# Tuning a minibinder against a halobacterial acetyltransferase

The target is ribosomal-protein-alanine N-acetyltransferase from Halobacteria.

Target sequence: MDHDHHRGSPPGHADRSSRVRPARPGDSLPLHRLQRYLTDPSPALLEYGLTASGSAGGTVLVSAAIDEDGAESVVGYALLIDAPETRHLAELVVDPAVRREGRARELLAAARFGVDTPVTLLVAAGNEAARSLYTSCGFRPVERLPEEYGDRDAIRYRADPGRDDAVGEGDSTASDDG

Starting binder: MTEEEKRSEEALRAAVDEFEEELYASPDPRKYRKYRETLRAFISSAPPSPELEAKIKRLLSFIEERLGR

Every structure and binding outcome here is a computer prediction, not a measurement.

## 1. S45W

Problem: The binder's loop residue Ser45 rests on target Ala83. Does S45W make the binder less effective?

Solution: Yes, far less, by prediction. No reliable pose emerges, perhaps because tryptophan is too bulky here. The starting design remains the baseline.

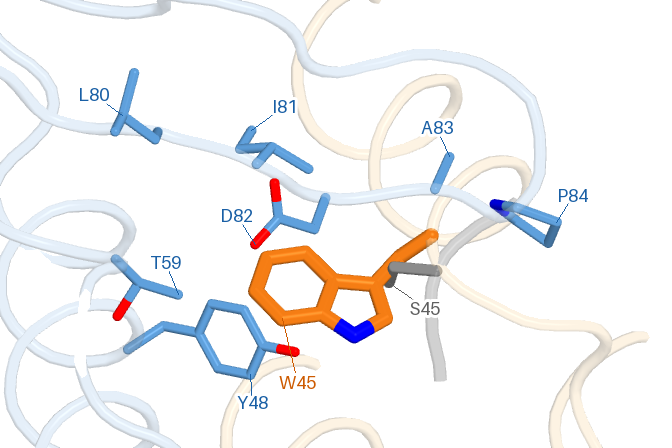
S45W (old side chain gray, new orange) near target Ile81, Ala83 and Pro84 (blue). The close-ups each come from a single predicted structure, whose polar contacts are dashed; a bond that most other predictions lack is treated as absent in the text.

## 2. A15K

Problem: Ala15, in the binder's first helix, lies against target Ala44. Tell me whether A15K affects binding.

Solution: It seems to: predicted binding weakens sharply. The mutant finds no convincing pose, suggesting that a long, charged side chain cannot fit between these helices.

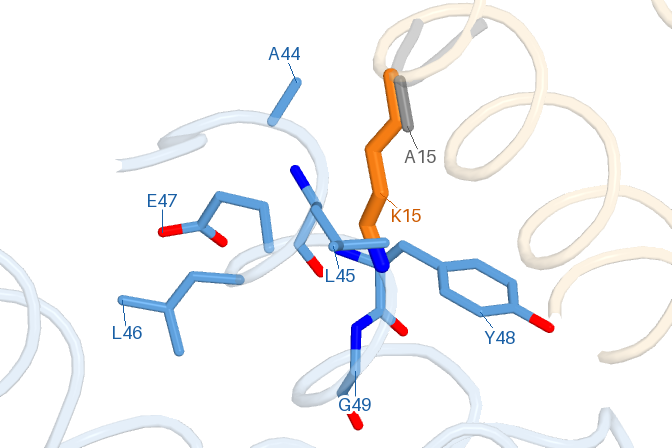
A15K, laid onto the earlier pose, near target Ala44, Leu45 and Tyr48.

## 3. E18N

Problem: Binder Glu18 contacts target Ser42, Pro43 and Ala44, hydrogen-bonding to Ala44's backbone. Is binding preserved, improved or reduced following E18N?

Solution: Reduced, in the model. The pose shifts and Asn18 only grazes Ala44. Glutamate's reach and charge probably suit the exposed backbone at the start of this target helix.

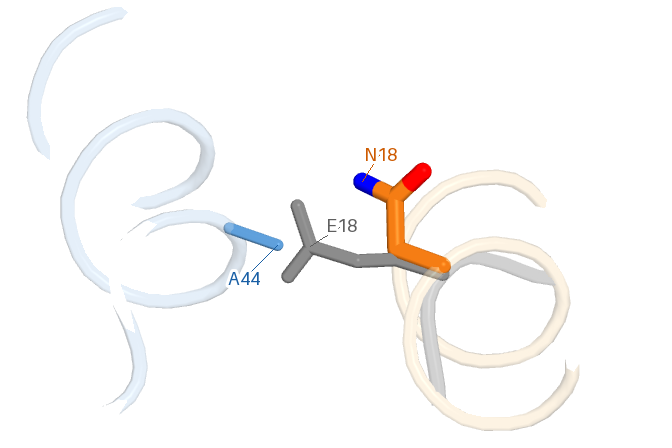
E18N beside target Ala44, with the old binder laid onto the new pose.

## 4. R33H

Problem: Arg33, in the binder's second helix, touches target Leu145 and Ala154 and forms a salt bridge with Glu147. Does R33H weaken binding?

Solution: No, predicted binding is much stronger. His33 keeps the packing and trades the salt bridge for hydrogen bonds to the backbone of target Leu145 and Pro146. A compact polar ring may fit this strand edge better. This mutant becomes the baseline.

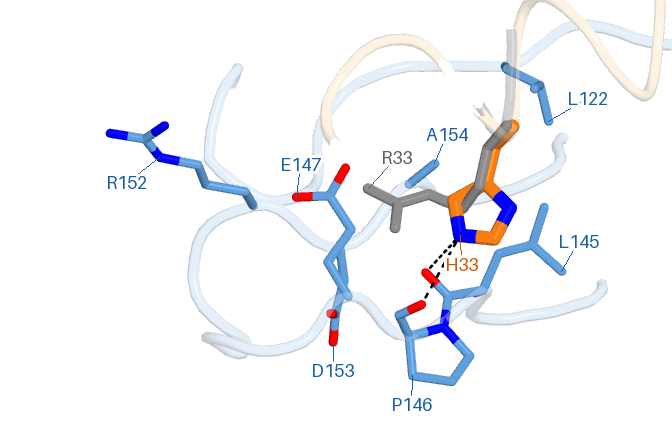
R33H among target Leu145, Pro146, Glu147 and Ala154.

## 5. S44A

Problem: Binder Ser44 brushes target Ala83 and Pro84. Does S44A affect binding?

Solution: It seems to: predicted binding improves. Contact here stays light, but binder Ala41 now meets target His88. Alanine may steady the end of the second helix. The baseline takes on S44A.

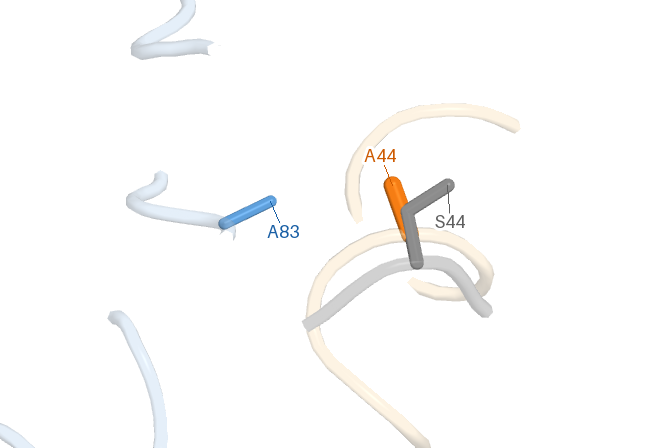
S44A beside target Ala83.

## 6. L12N

Problem: Leu12, in the binder's first helix, leans on target Tyr48. Is binding preserved, improved or reduced following L12N?

Solution: Greatly reduced, the model predicts. Asn12 touches Tyr48 and hydrogen-bonds to it, but binder Glu18 loses its bonds to target Ser42 and Ala44. The aromatic ring probably prefers a nonpolar partner.

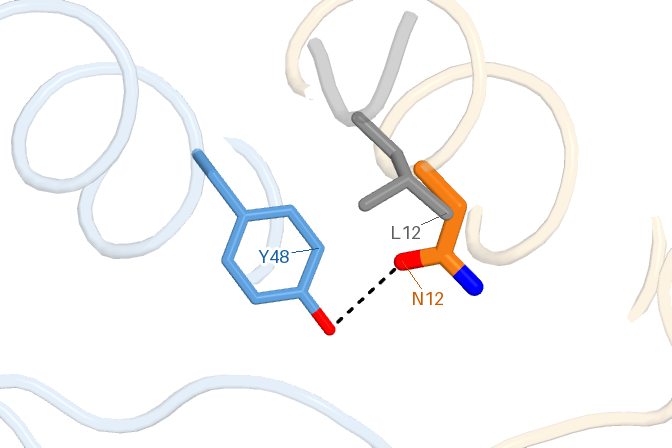
L12N against target Tyr48.

## 7. E4I/L12G/F42Y

Problem: Binder Glu4 has no steady contact, Leu12 meets target Tyr48, and Phe42 sits against target Leu45, Tyr48 and Ile81. Does E4I/L12G/F42Y make the binder less effective?

Solution: Yes, by prediction. Ile4 skims target Ser55, Gly12 hardly reaches Tyr48, and Tyr42 retains only Tyr48. Thinner hydrophobic packing is a likely cause, though no change is isolated.

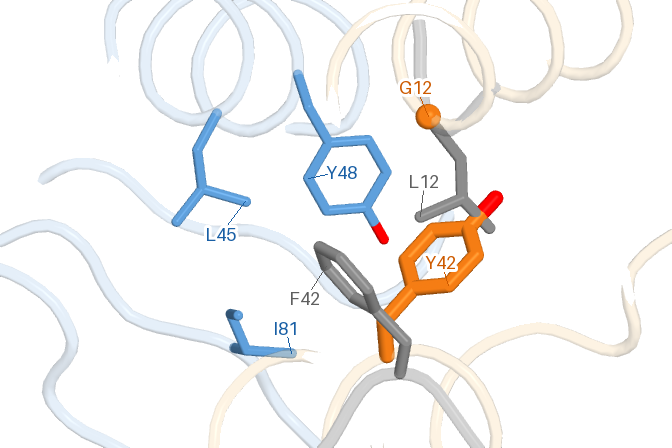
F42Y and L12G near target Leu45, Tyr48 and Ile81.

## 8. R7E/E37Q/A44V

Problem: Binder Arg7 grazes target Thr51, and Ala44 grazes target Ala83 and Pro84. Binder Glu37 touches target His88 and Leu122 and pairs with Arg156. Tell me whether R7E/E37Q/A44V affects binding.

Solution: It seems to: modelled binding falls steeply. Glu7 stays marginal and Val44 packs more closely. Gln37 hydrogen-bonds to target Thr120 but loses the salt bridge, a possible cause.

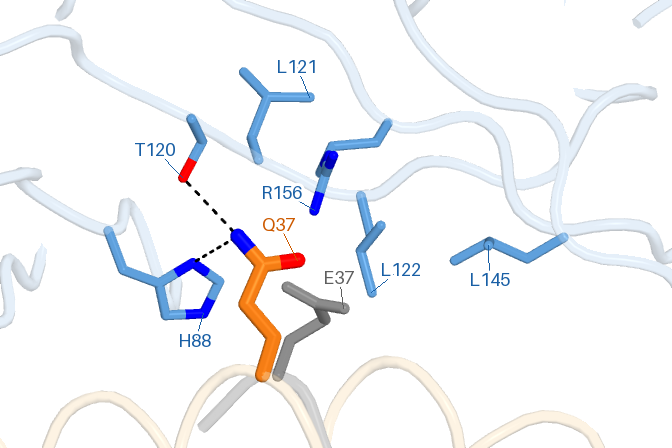
E37Q among target His88, Thr120, Leu122 and Arg156.

## 9. P29E/E37Q/S45T

Problem: Binder Pro29 touches target Tyr149, Glu37 pairs with target Arg156, and Ser45 meets target Ala83. Is binding preserved, improved or reduced following P29E/E37Q/S45T?

Solution: Much reduced, in the prediction. Glu29 and Thr45 make only glancing contacts, and the salt bridge goes. Binder His33 also loses its bond to target Leu145. Any of the changes could contribute.

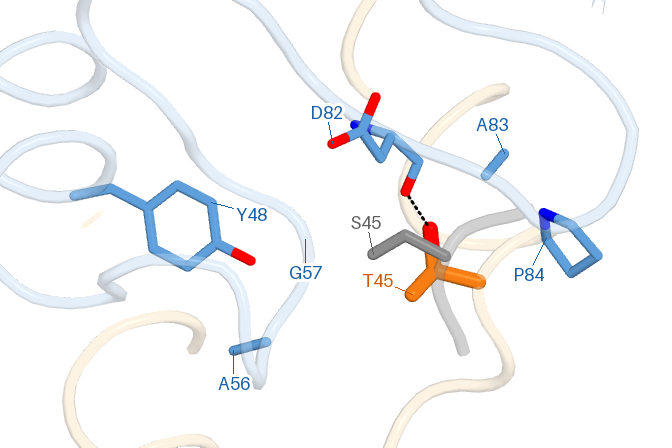
S45T near target Ala56, Asp82, Ala83 and Pro84.

## 10. E37Q

Problem: Binder Glu37 lies by target His88, Leu122 and Arg156. Does E37Q alone weaken binding?

Solution: Yes, predicted binding is far weaker. Gln37 keeps only Leu122, the pose shifts, and binder Glu18 and His33 lose hydrogen bonds. Glutamine apparently gives up the charge pairing without offering anything in return, which could also explain the previous two mutants.

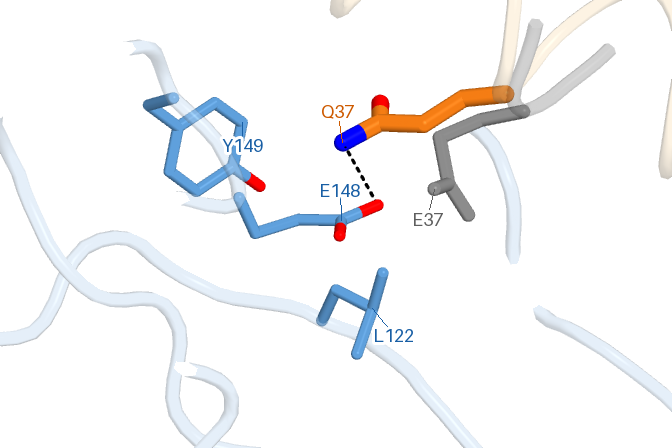
E37Q near target Leu122, Glu148 and Tyr149, with the old binder laid onto the new pose.

## 11. R30F/E37F/T38I

Problem: In the binder's second helix, Arg30 skims target Glu147, Gly150 and Asp151, Glu37 pairs with target Arg156, and Thr38 touches target Leu45. Does R30F/E37F/T38I affect binding?

Solution: It seems to: predicted binding improves. Phe30 settles on target Leu122, Val123, Ala124 and Ala154, Phe37 on His88 and Arg156, and Ile38 on Leu45 and His88. Together, the nonpolar contacts appear to outweigh the lost salt bridge. All three changes enter the baseline.

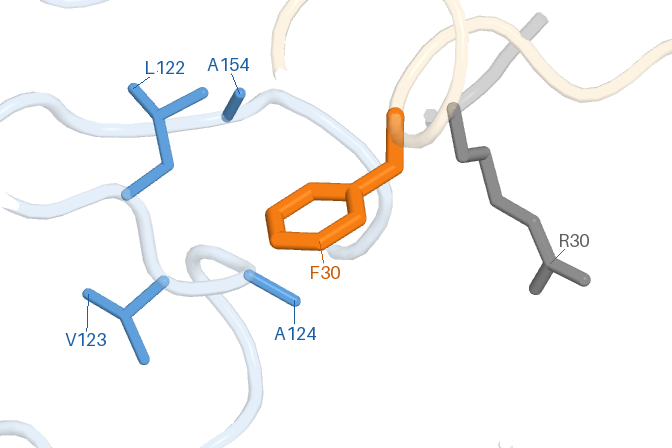
R30F near target Leu122, Val123, Ala124 and Ala154, with the old binder laid onto the new pose.

## 12. L12W/F37Y/F42Y

Problem: Binder Leu12 contacts target Tyr48, Phe37 contacts target His88 and Arg156, and Phe42 contacts target Leu45, Tyr48 and Ile81. Is binding preserved, improved or reduced following L12W/F37Y/F42Y?

Solution: Sharply reduced, in the model. Trp12 and Tyr37 hydrogen-bond to Tyr48 and Arg156 respectively, but Tyr42 loses steady contact. Added bulk and polarity may disrupt the hydrophobic fit.

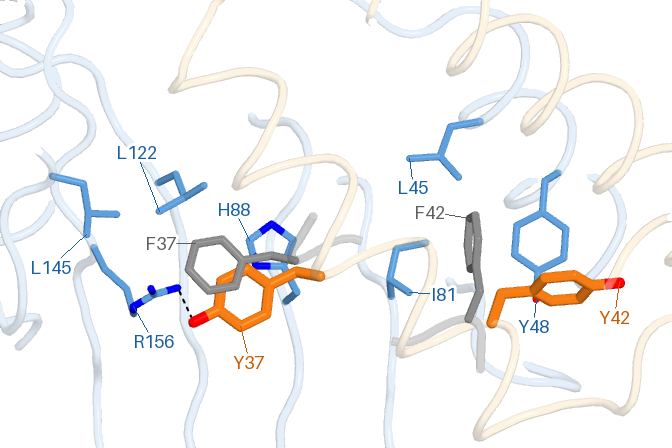
F37Y and F42Y near target Leu45, Tyr48, Ile81, His88 and Arg156.

## 13. L12M/D28E/P29R

Problem: Binder Leu12 meets target Tyr48. Binder Asp28 pairs with target Arg152 but sits near the like-charged Asp40, and binder Pro29 brushes Arg152. Does L12M/D28E/P29R make the binder less effective?

Solution: No, it is predicted to be about equally effective. Met12 still covers Tyr48, while Glu28 and Arg29 make no lasting contact, so the old contacts at 28 and 29 look dispensable. The baseline stands.

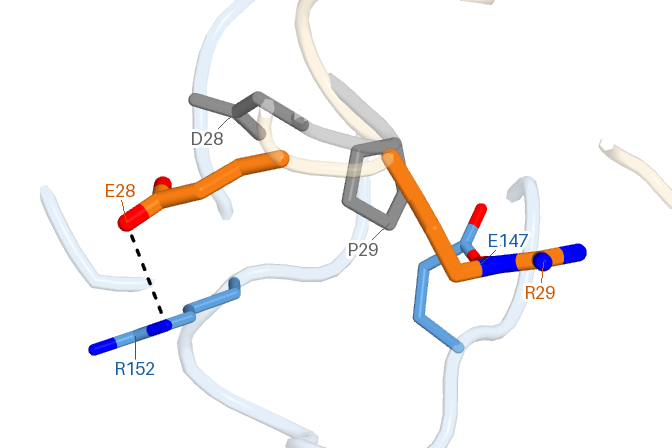
P29R and D28E near target Glu147 and Arg152.

## 14. S8V/A41N/K57R

Problem: Binder Ser8 lightly touches target Thr51, Ala52, Ser55 and Ala56, and Ala41 grazes target Ile81, Asp82 and Ala83. Lys57, in the binder's third helix, has no steady contact. Tell me whether S8V/A41N/K57R affects binding.

Solution: It seems to: computed binding improves. Val8 packs against Thr51 and Ala52, while Asn41 touches Ala83 and hydrogen-bonds to Ile81's backbone. Arg57 stays clear, so the first two changes are the likelier contributors. This mutant is the new baseline.

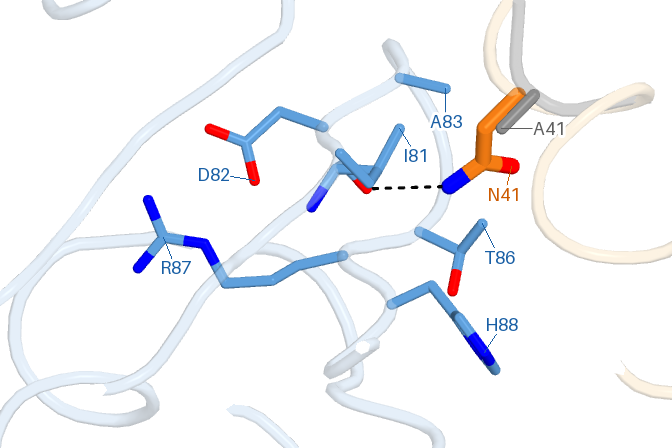
A41N beside target Ile81, Asp82 and Ala83.

## 15. K34R

Problem: Binder Lys34 hydrogen-bonds to the backbone of target Asp40. Is binding preserved, improved or reduced following K34R?

Solution: Preserved, by prediction. Arg34 instead bonds to target Ser42 and pairs with Glu91, apparently an even trade. The baseline keeps lysine.

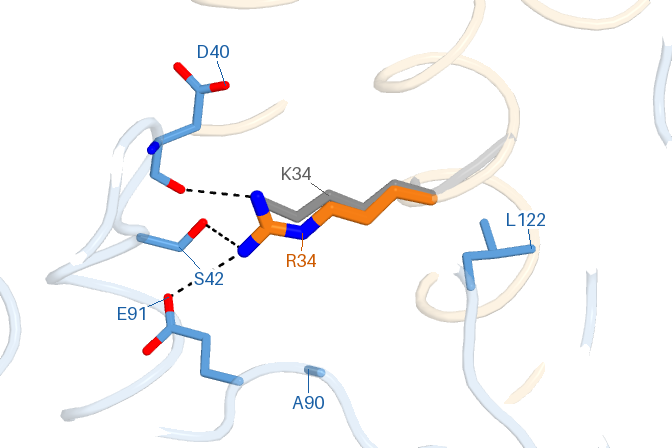
K34R among target Asp40, Ser42 and Glu91.

## 16. V8N/I38M/N41D

Problem: Binder Val8 rests on target Thr51 and Ala52, Ile38 rests on target Leu45 and Ile81, and Asn41 bonds to Ile81's backbone. Does V8N/I38M/N41D weaken binding?

Solution: Yes, in the model. Asn8 makes only faint contact, Met38 swaps Ile81 for target His88, and Asp41 loses the backbone bond, perhaps because aspartate cannot donate one. Their separate effects are unknown.

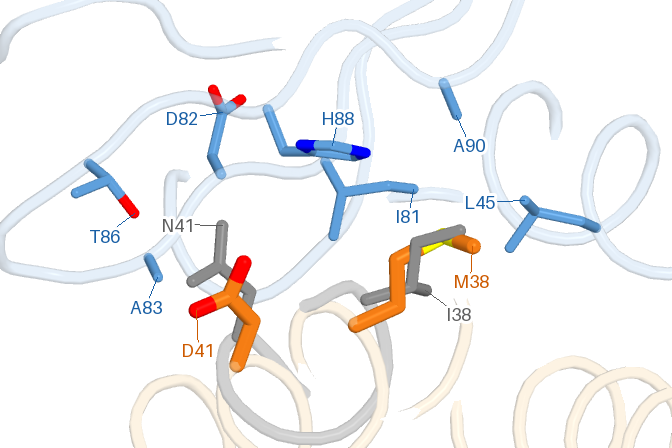
N41D and I38M near target Leu45, Ile81, Ala83 and His88.

## 17. P47V

Problem: The binder's loop residue Pro47 has no steady target contact. Does P47V affect binding?

Solution: It doesn't appear to, by prediction. Val47 reaches target Ala56, but this contact is probably too peripheral to matter. Proline stays.

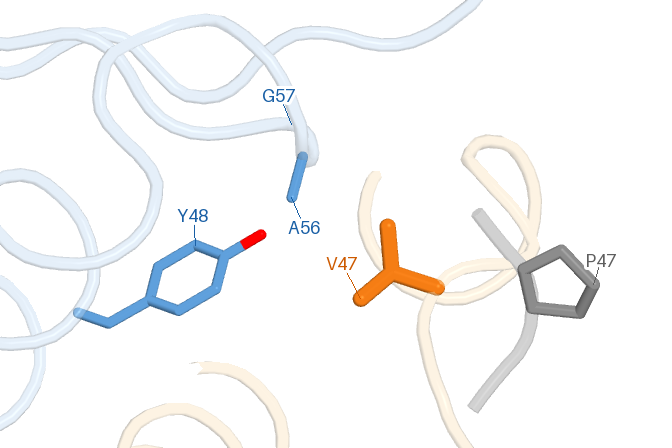
P47V near target Tyr48, Ala56 and Gly57.

## 18. A14G/F42I/A54G

Problem: Binder Ala14 grazes target Ala44, Phe42 meets target Leu45, Tyr48 and Ile81, and Ala54 has no steady contact. Is binding preserved, improved or reduced following A14G/F42I/A54G?

Solution: Preserved, the model predicts. The glycines alter no contacts at their positions, and Ile42 keeps only Tyr48. The contacts don't explain why that loss is tolerated. The baseline is unchanged.

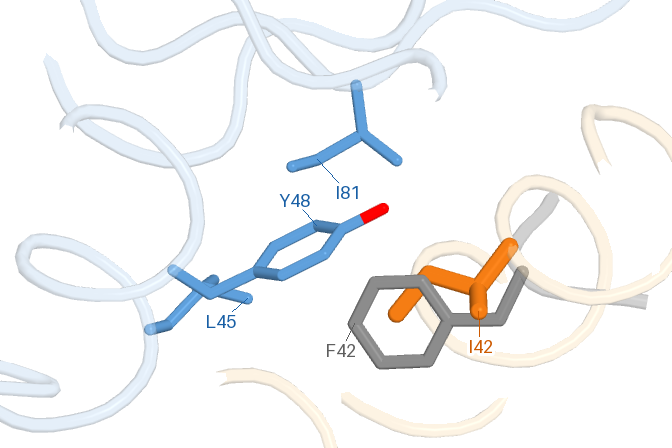
F42I near target Leu45, Tyr48 and Ile81.

## What the predictions favor

The best design is mutant 14, carrying S8V/R30F/R33H/E37F/T38I/A41N/S44A/K57R, with far better predicted binding than the start.

Final binder: MTEEEKRVEEALRAAVDEFEEELYASPDPFKYHKYRFILRNFIASAPPSPELEAKIRRLLSFIEERLGR

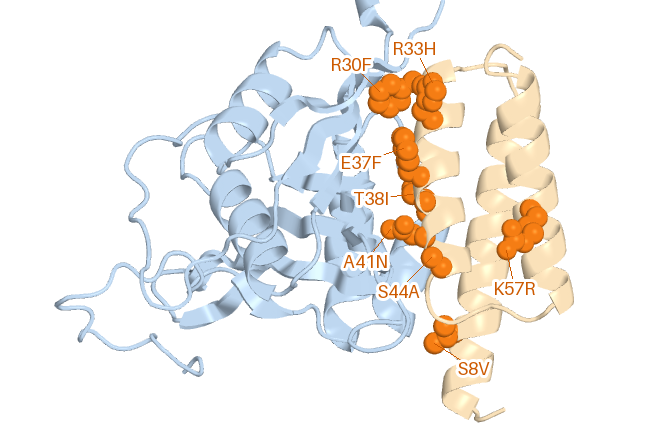
The final complex, with the target pale blue, the binder pale orange and the changed side chains as orange spheres.

Along the target helix from Pro43 to Ala52, the predictions favor nonpolar binder residues: valine at 8, leucine or methionine at 12, small alanine at 15, isoleucine at 38, and phenylalanine or isoleucine at 42. Binder Glu18 caps the start of that helix.

On the target's strands, they favor phenylalanines at binder positions 30 and 37, covering Leu122 and its neighbors, histidine at 33 against Leu145, and asparagine at 41 for Ile81's backbone. Lysine or arginine serves at 34, and small residues suit 44 and 45. The preferences at 8, 30, 37, 38, 41 and 42 rest partly or wholly on grouped changes.

The predictions disfavor tryptophan at binder position 45, lysine at 15, asparagine at 12 or 18, and glutamine at 37. Tyrosine at 42 is also suspect, though never tested alone.